Side-chain replacements in a minibinder against a YCII-related domain-containing protein

The target is a YCII-related domain-containing protein from Sphingomonadaceae.

Target sequence: MFIISLTYTAGLEALEPHRPAHRAWLDQGIADGWMLLAGPRNPRDGGIILARGTRAELQEQAATDPFFQNGLSTFDLIEFNAVRAAAGVTLESLLA

Starting binder sequence: MKIPEFDNWYEFSKFLREEGASEEVRKILLKEYKKLRNKIGVNSAAQRRFVFRILYRVYRRLTR

Co-folded model of the target and the binder:
């Protein structure tokens, strides 16, 4: 399991023209099954993605983010083992 | 022998890793998946079944 931590390197105004493409990228990652959930950080200086796959595959996927490709963000991959979950969250669906 | 069914790219990629497919083979199949997704689509179950059956045949040919 991975957390992909996105950090914006530009102000929110610079991001706005690219936000529709970034949202489409998020939607595609969910549809393709490697992205499980995503949301903006608080404060809104980046975003968090819960992802599955290998480090190499996820680095390749994260590098296709329109924000990253336009020099508006960086990303970091934080690997972890999902060994505990609350009721209603199944480890099988997160580890599948 | 049953042909596995796959709901999305992640499940197919996981299958390839479990089968011991090389990184090169997996990269080739990702590229083919992106082409098929653009040409055929993957929004319906029928489209996904068709796309992943093609990918499975390509995988078998690459690993003969």

All structures and outcomes described here are computed predictions, and none has been tested by experiment.

The first variant carries K14Y, in the binder's first helix, and is predicted to underperform the starting design. A flexible, positively charged side chain becomes an aromatic one, but neither version has a reliable placement on the target, so no contact explains the decline. The starting design remains the parent sequence, the best design so far and the one on which the next replacement is made.

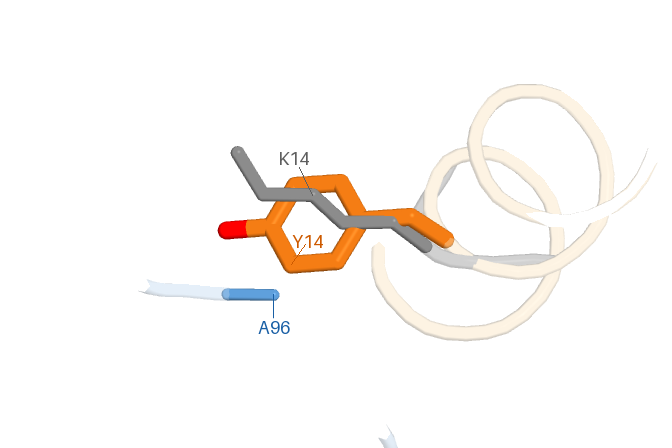
K14Y beside target Ala96, with the old side chain in gray, the new one in orange and the target in blue. Throughout, dashed lines are the polar contacts of just the one model drawn; the text counts only contacts that most of the models share.

Placing Y10Q in the same helix lowers predicted binding relative to the parent sequence. Glutamine can still form hydrogen bonds but lacks the broad ring of tyrosine. Whether this matters at the interface is unclear, since the binding mode is uncertain before and after. Tyr10 stays.

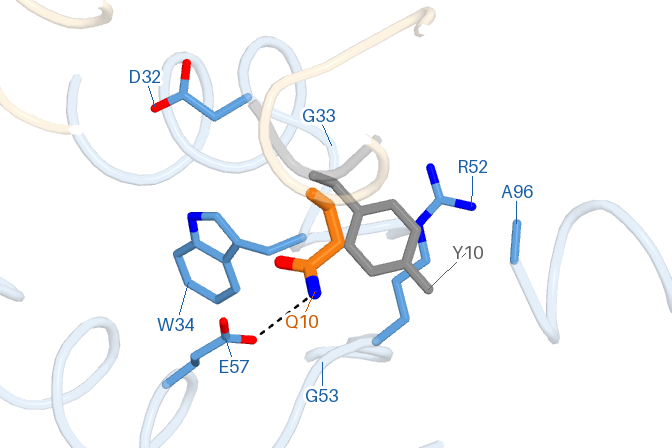
Y10Q with target Asp32, Gly33, Trp34, Arg52, Gly53, Glu57 and Ala96.

With R37Y, in the second helix, modelled binding weakens. The replacement removes a positive charge and adds a rigid ring. The binder still finds no definite position on the target, and the variant is set aside.

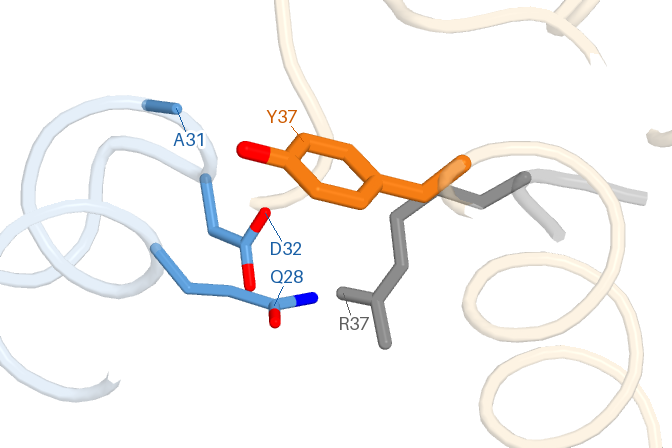
R37Y with target Gln28, Ala31 and Asp32.

Against the target, K31R makes for an essentially unchanged binder in the prediction. This second-helix replacement exchanges one long, basic side chain for another and leaves the docking unresolved. It is not carried forward.

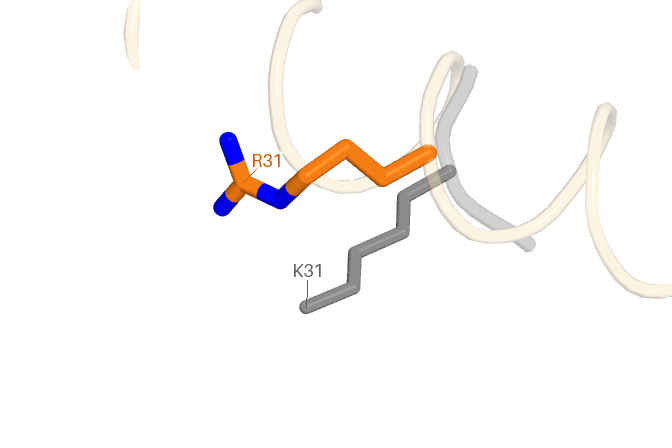
K31R, with no target residue near enough to be drawn.

The K31G variant is likewise predicted to bind about as well as the parent sequence. Glycine removes the side chain altogether and generally destabilizes helices, so the position appears tolerant, although without a dependable pose the evidence is weak. Lys31 is retained.

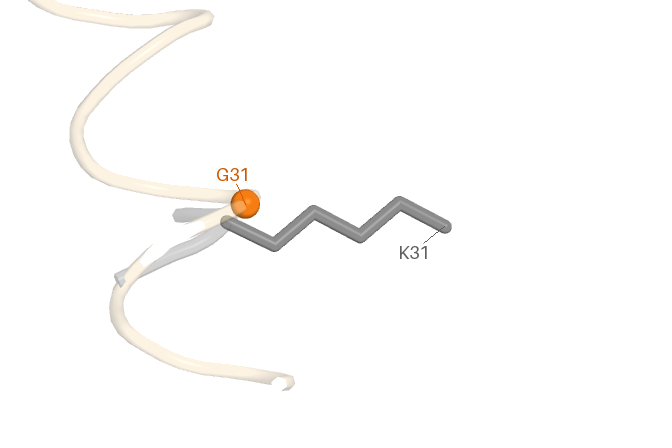
K31G, with no target residue within drawing distance.

When Y33R is assessed, the binder is predicted to fall short of the parent sequence. An aromatic residue of the second helix gives way to a charged one. Neither complex is defined well enough to supply a reason, and Tyr33 is kept.

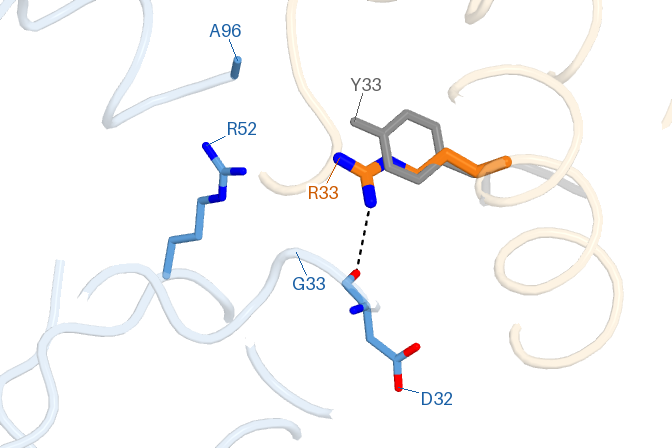
Y33R, with the old binder laid onto the new pose, near target Asp32, Gly33, Arg52 and Ala96.

Introducing K34H in the second helix raises predicted binding far above that of the parent sequence. With lysine here the binder had no reliable placement; now it adopts a defined one, in which His34 forms a hydrogen bond to Gln61 on a target helix. The compact imidazole ring can donate or accept a hydrogen bond, and it plausibly suits a neutral amide better than a long, mobile lysine does. One bond may not account for the whole gain. The K34H variant becomes the parent sequence.

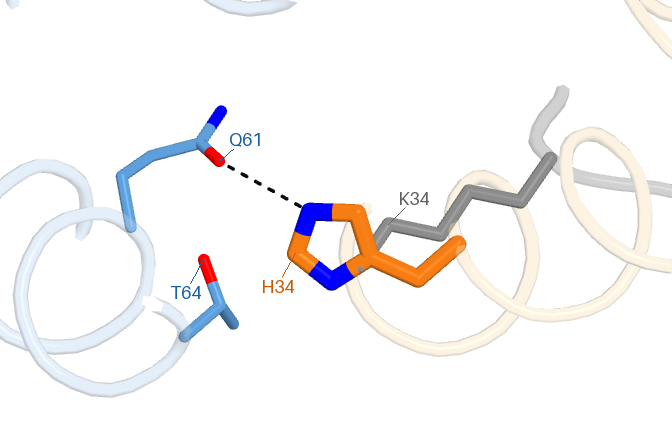
K34H with target Gln61 and Thr64.

With W9I, in the first helix, predicted binding holds steady. Binder Trp9 rests against Asp32 of the target, and their backbones share a hydrogen bond. Isoleucine keeps the packing but loses the bond. Also lost are the hydrogen bond from binder Ser13 to target Glu57 and the salt bridge from binder Arg37 to Asp32, while binder Tyr10 and His34 gain contact with target Trp34 and Thr64, respectively. The new packing may offset the polar losses. Trp9 stays.

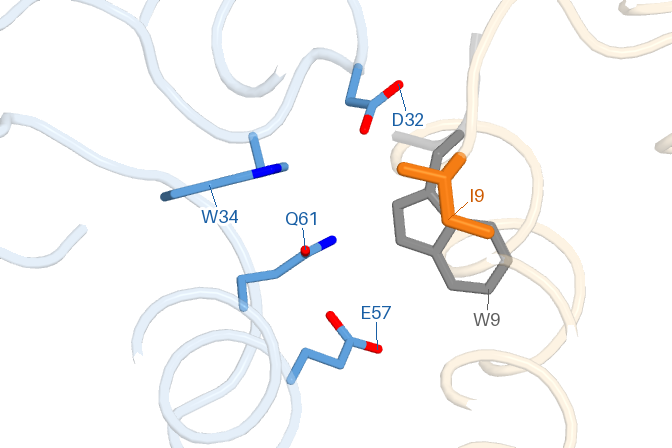
W9I with target Asp32, Trp34, Glu57 and Gln61.

Against this target, K27V is predicted to make a better binder. Lys27, in the second helix, only grazes target Glu60, whereas valine sits against target Ala56. Binder Glu23 also gains a hydrogen bond to the backbone of that alanine. The improvement comes despite the loss of salt bridges from binder Arg17 to target Glu57 and from binder Lys31 to Glu60. A close nonpolar fit at Ala56 seems to be worth more than these ion pairs, perhaps because water competes for charged groups. K27V joins K34H in the parent sequence.

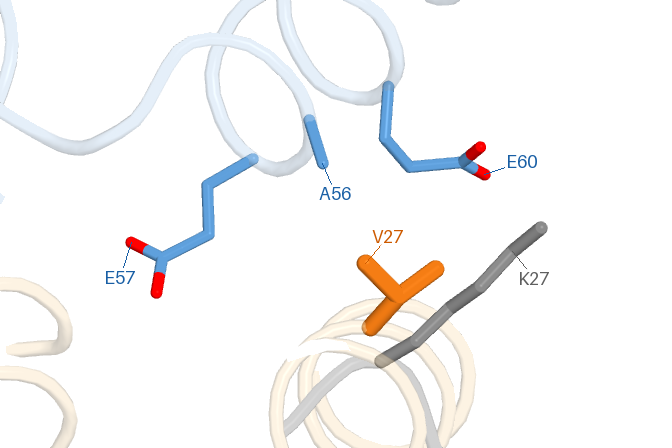
K27V with target Ala56, Glu57 and Glu60.

The Y33N variant is a weaker predicted binder than the parent sequence. Binder Tyr33 both lies against target Asp32 and hydrogen-bonds to it, but asparagine makes no lasting contact, probably because it is too short. Binder Arg37 also loses its packing against target Gln28. New contacts elsewhere, including a hydrogen bond from binder Glu23 to target Thr54, do not compensate. Since arginine also fared worse here, the tyrosine ring and hydroxyl appear to offer something that polarity alone does not, and Tyr33 remains.

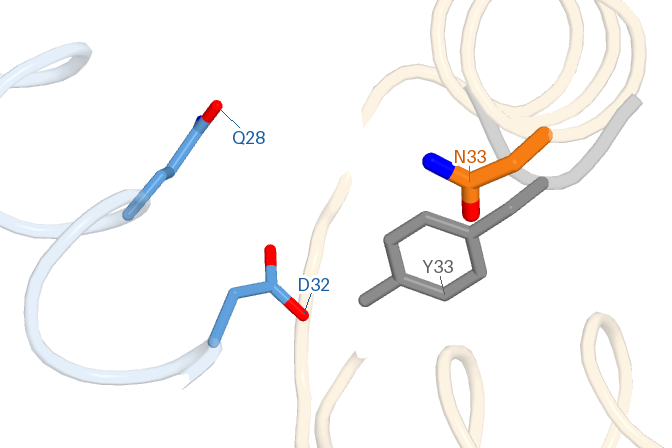
Y33N with target Gln28 and Asp32.

Assessed again on the present parent sequence, R37Y is predicted to underperform it by a wide margin. Binder Arg37 lies along target Gln28 and forms a salt bridge with Asp32. Tyrosine keeps the contact with Gln28 and adds a hydrogen bond to it, but has no charge to offer the aspartate. Binder Glu23 and His34 pick up contacts with target Thr54 and Thr64, respectively, without rescuing the variant. The result suggests that this particular ion pair matters, and Arg37 is kept.

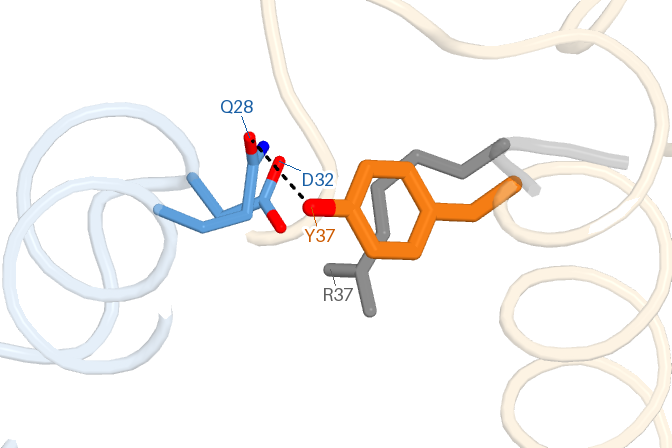
R37Y with target Gln28 and Asp32.

L30S, in the binder's second helix, sends predicted binding sharply down. Leu30 nestles against Glu57, Glu60 and Gln61 of the target; with serine, the binder no longer has a well-defined pose. Although these target residues have polar tips, their methylene groups offer a nonpolar surface, which leucine can presumably cover and a small hydroxyl side chain cannot. The parent sequence stands.

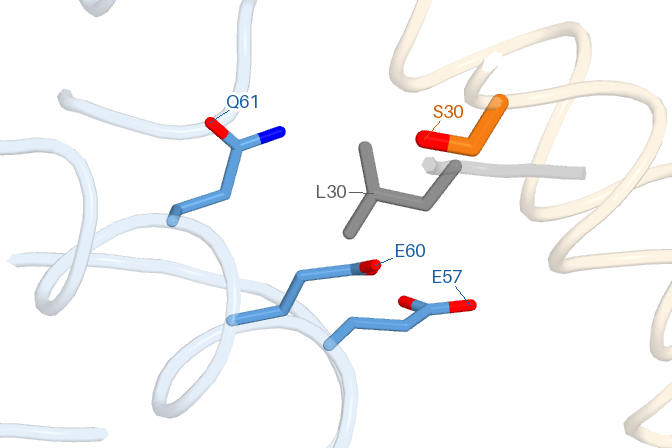
L30S with target Glu57, Glu60 and Gln61.

With W9Y, computed binding weakens. Tyrosine touches target Asp32 but loses the backbone hydrogen bond that Trp9 makes with it, and binder Glu23 shifts from target Ala56 to Thr54. Isoleucine gave up the same backbone bond without penalty in an earlier parent sequence, so that loss alone is an incomplete explanation. The move away from Ala56 may contribute. Trp9 is retained.

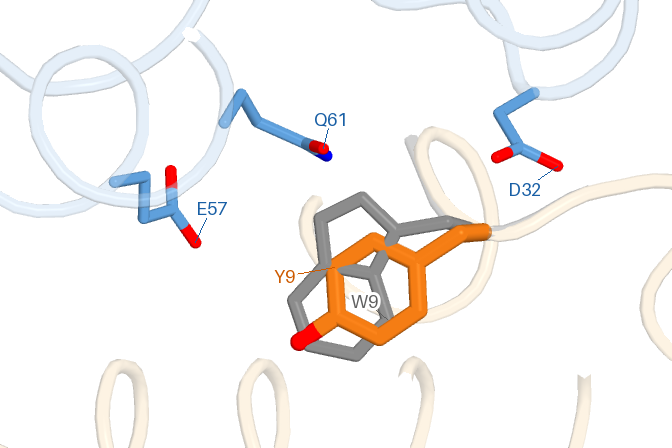
W9Y with target Asp32, Glu57 and Gln61.

K31R, now made on a parent sequence with a defined pose, again gives a binder of about the same predicted strength. Binder Lys31 leans on target Glu60, and arginine keeps that contact while adding a salt bridge. Meanwhile binder Glu23 trades its hydrogen bond to the Ala56 backbone for one to target Thr54 and comes close to the like charge of target Glu57. These effects may cancel, or the added bridge may simply be worth little. The replacement is not adopted.

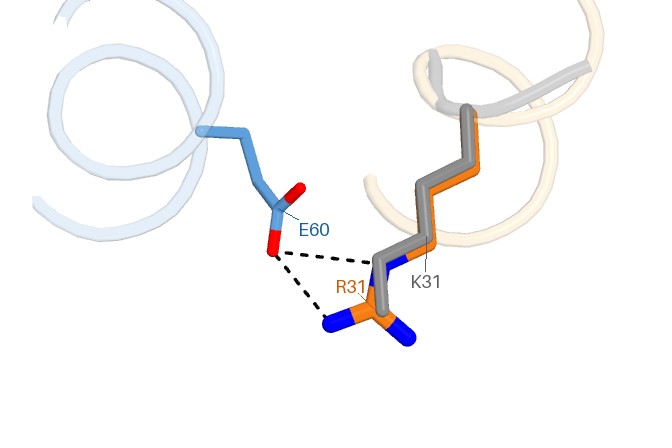
K31R with target Glu60.

The H34T variant is expected to bind more weakly than the parent sequence. The hydrogen bond to target Gln61 disappears, threonine finds no stable partner, and binder Glu23 loses its bond to the backbone of target Ala56. Threonine is probably too short to span the gap. Taken with the poorer result for lysine, this points to a need for suitable reach and geometry as well as a polar group. His34 stays.

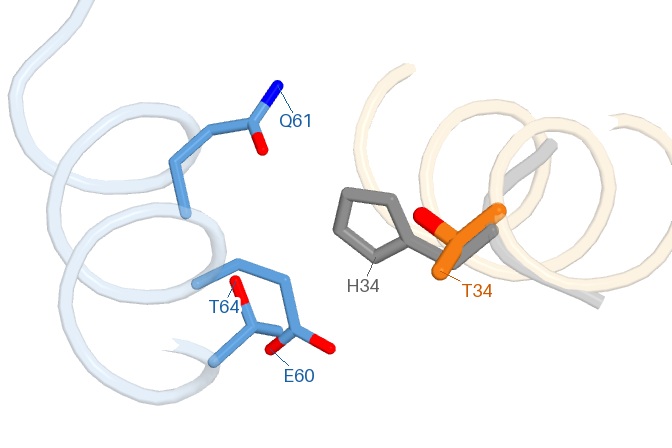
H34T with target Glu60, Gln61 and Thr64.

On assessment of E23D, in the second helix, the binder is predicted to outperform the parent sequence. Glu23 packs against target Ala56 and hydrogen-bonds to its backbone. Aspartate, one methylene shorter, keeps only the packing, while binder Trp9 gains a hydrogen bond to target Glu57. The shorter side chain may let the helices settle more favorably, though the local contacts alone do not explain the gain. E23D is carried forward with K27V and K34H.

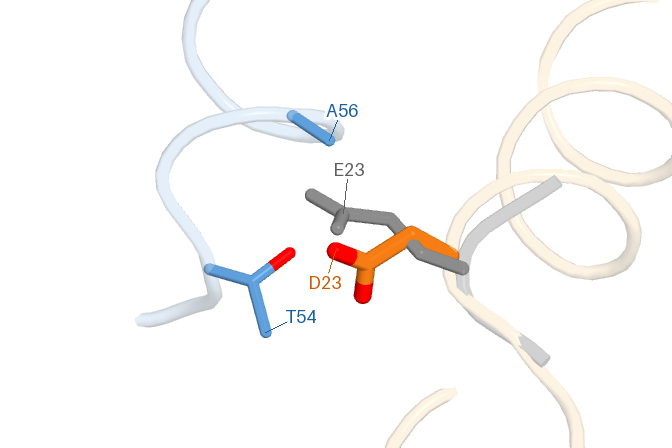
E23D with target Thr54 and Ala56.

Y10L on the binder brings predicted binding down. Leucine preserves the backbone hydrogen bond to target Asp32 and the packing against the target's loop residues Gly33, Arg52 and Ala96. What it cannot supply is the hydrogen bond that tyrosine makes to the Ala96 backbone, and a new contact between binder Val27 and target Glu60 does not make up the difference. Glutamine was also unfavorable here, so the position seems to benefit from a ring and a polar tip together. Tyr10 is kept.

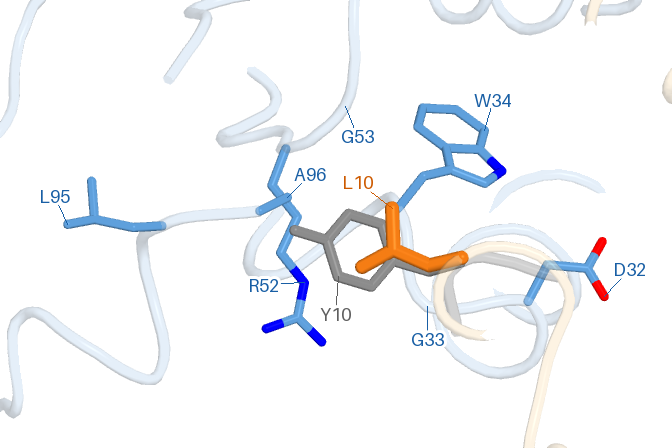
Y10L with target Asp32, Gly33, Trp34, Arg52, Gly53, Leu95 and Ala96.

With L30S repeated on the updated parent sequence, modelled binding again weakens greatly. Serine maintains none of leucine's contacts with target Glu57, Glu60 and Gln61. The losses also spread: binder Asp23 and Val27 leave target Ala56, and binder Trp9 loses its bond to Glu57, although binder Tyr10 gains contact with target Trp34. Leu30 appears to seat the surrounding interface, and it remains in place.

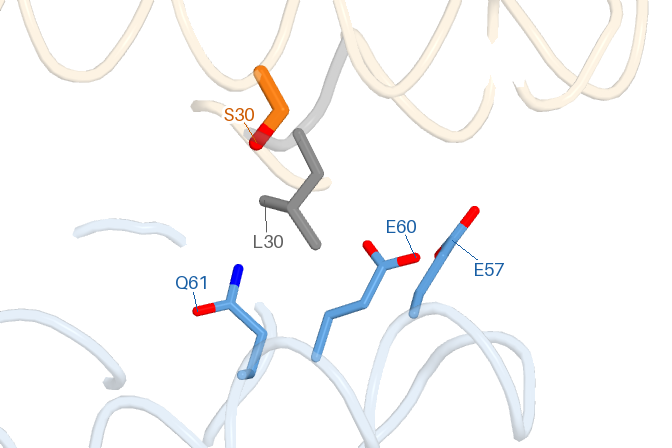
L30S beside target Glu57, Glu60 and Gln61.

Against the target, R17K makes for a binder with little predicted change. Arg17, in the first helix, only brushes target Thr54, and lysine has no persistent contact. Binder Arg26 comes to rest against Thr54, while the hydrogen bond from binder Trp9 to target Glu57 is lost. Position 17 seems peripheral, and the result cautions against crediting that Trp9 bond alone for the benefit of E23D. The parent sequence is unchanged.

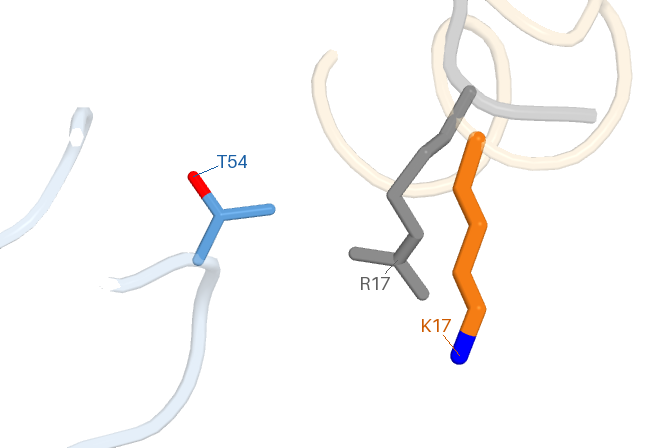
R17K with target Thr54.

The best design overall carries E23D, K27V and K34H. It has a confidently modelled interface and is predicted to bind far better than the starting design.

Final binder sequence: MKIPEFDNWYEFSKFLREEGASDEVRVILLKEYHKLRNKIGVNSAAQRRFVFRILYRVYRRLTR

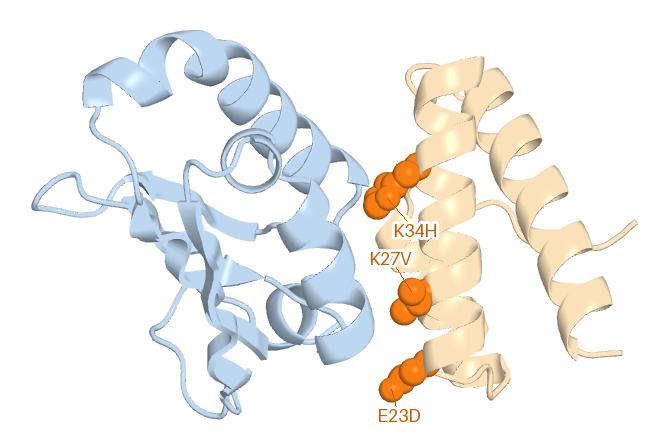
The whole final complex, with the target in pale blue, the binder in pale orange and the side chains that differ from the start as orange spheres.

The predictions favor a binder that engages two patches of this target. Along the target helix running from Ala56 to Gln61, they favor a substantial nonpolar side chain, leucine, at binder position 30, and a histidine at 34 to hydrogen-bond with Gln61. Compact residues suit the surface around Ala56, namely valine at 27 and aspartate at 23. Binder Ser13 and Arg26 add polar contacts with target Glu57, though neither was varied.

Around target Asp32, the predictions favor arginine at binder position 37 for a salt bridge and tyrosine at 33 for combined packing and hydrogen bonding. Tyrosine at 10 reaches the neighboring loops and the backbone of target Ala96. At position 9, tryptophan is preferred to tyrosine, while isoleucine was tolerated.

The changes to avoid are short polar side chains at 30, 33 and 34, an uncharged ring at 37, and loss of the tyrosine at 10. Salt bridges from positions 17 and 31 appear to offer little, so the predictions favor close fit and well-placed polar groups over pairing every acidic residue on the target with a positive charge.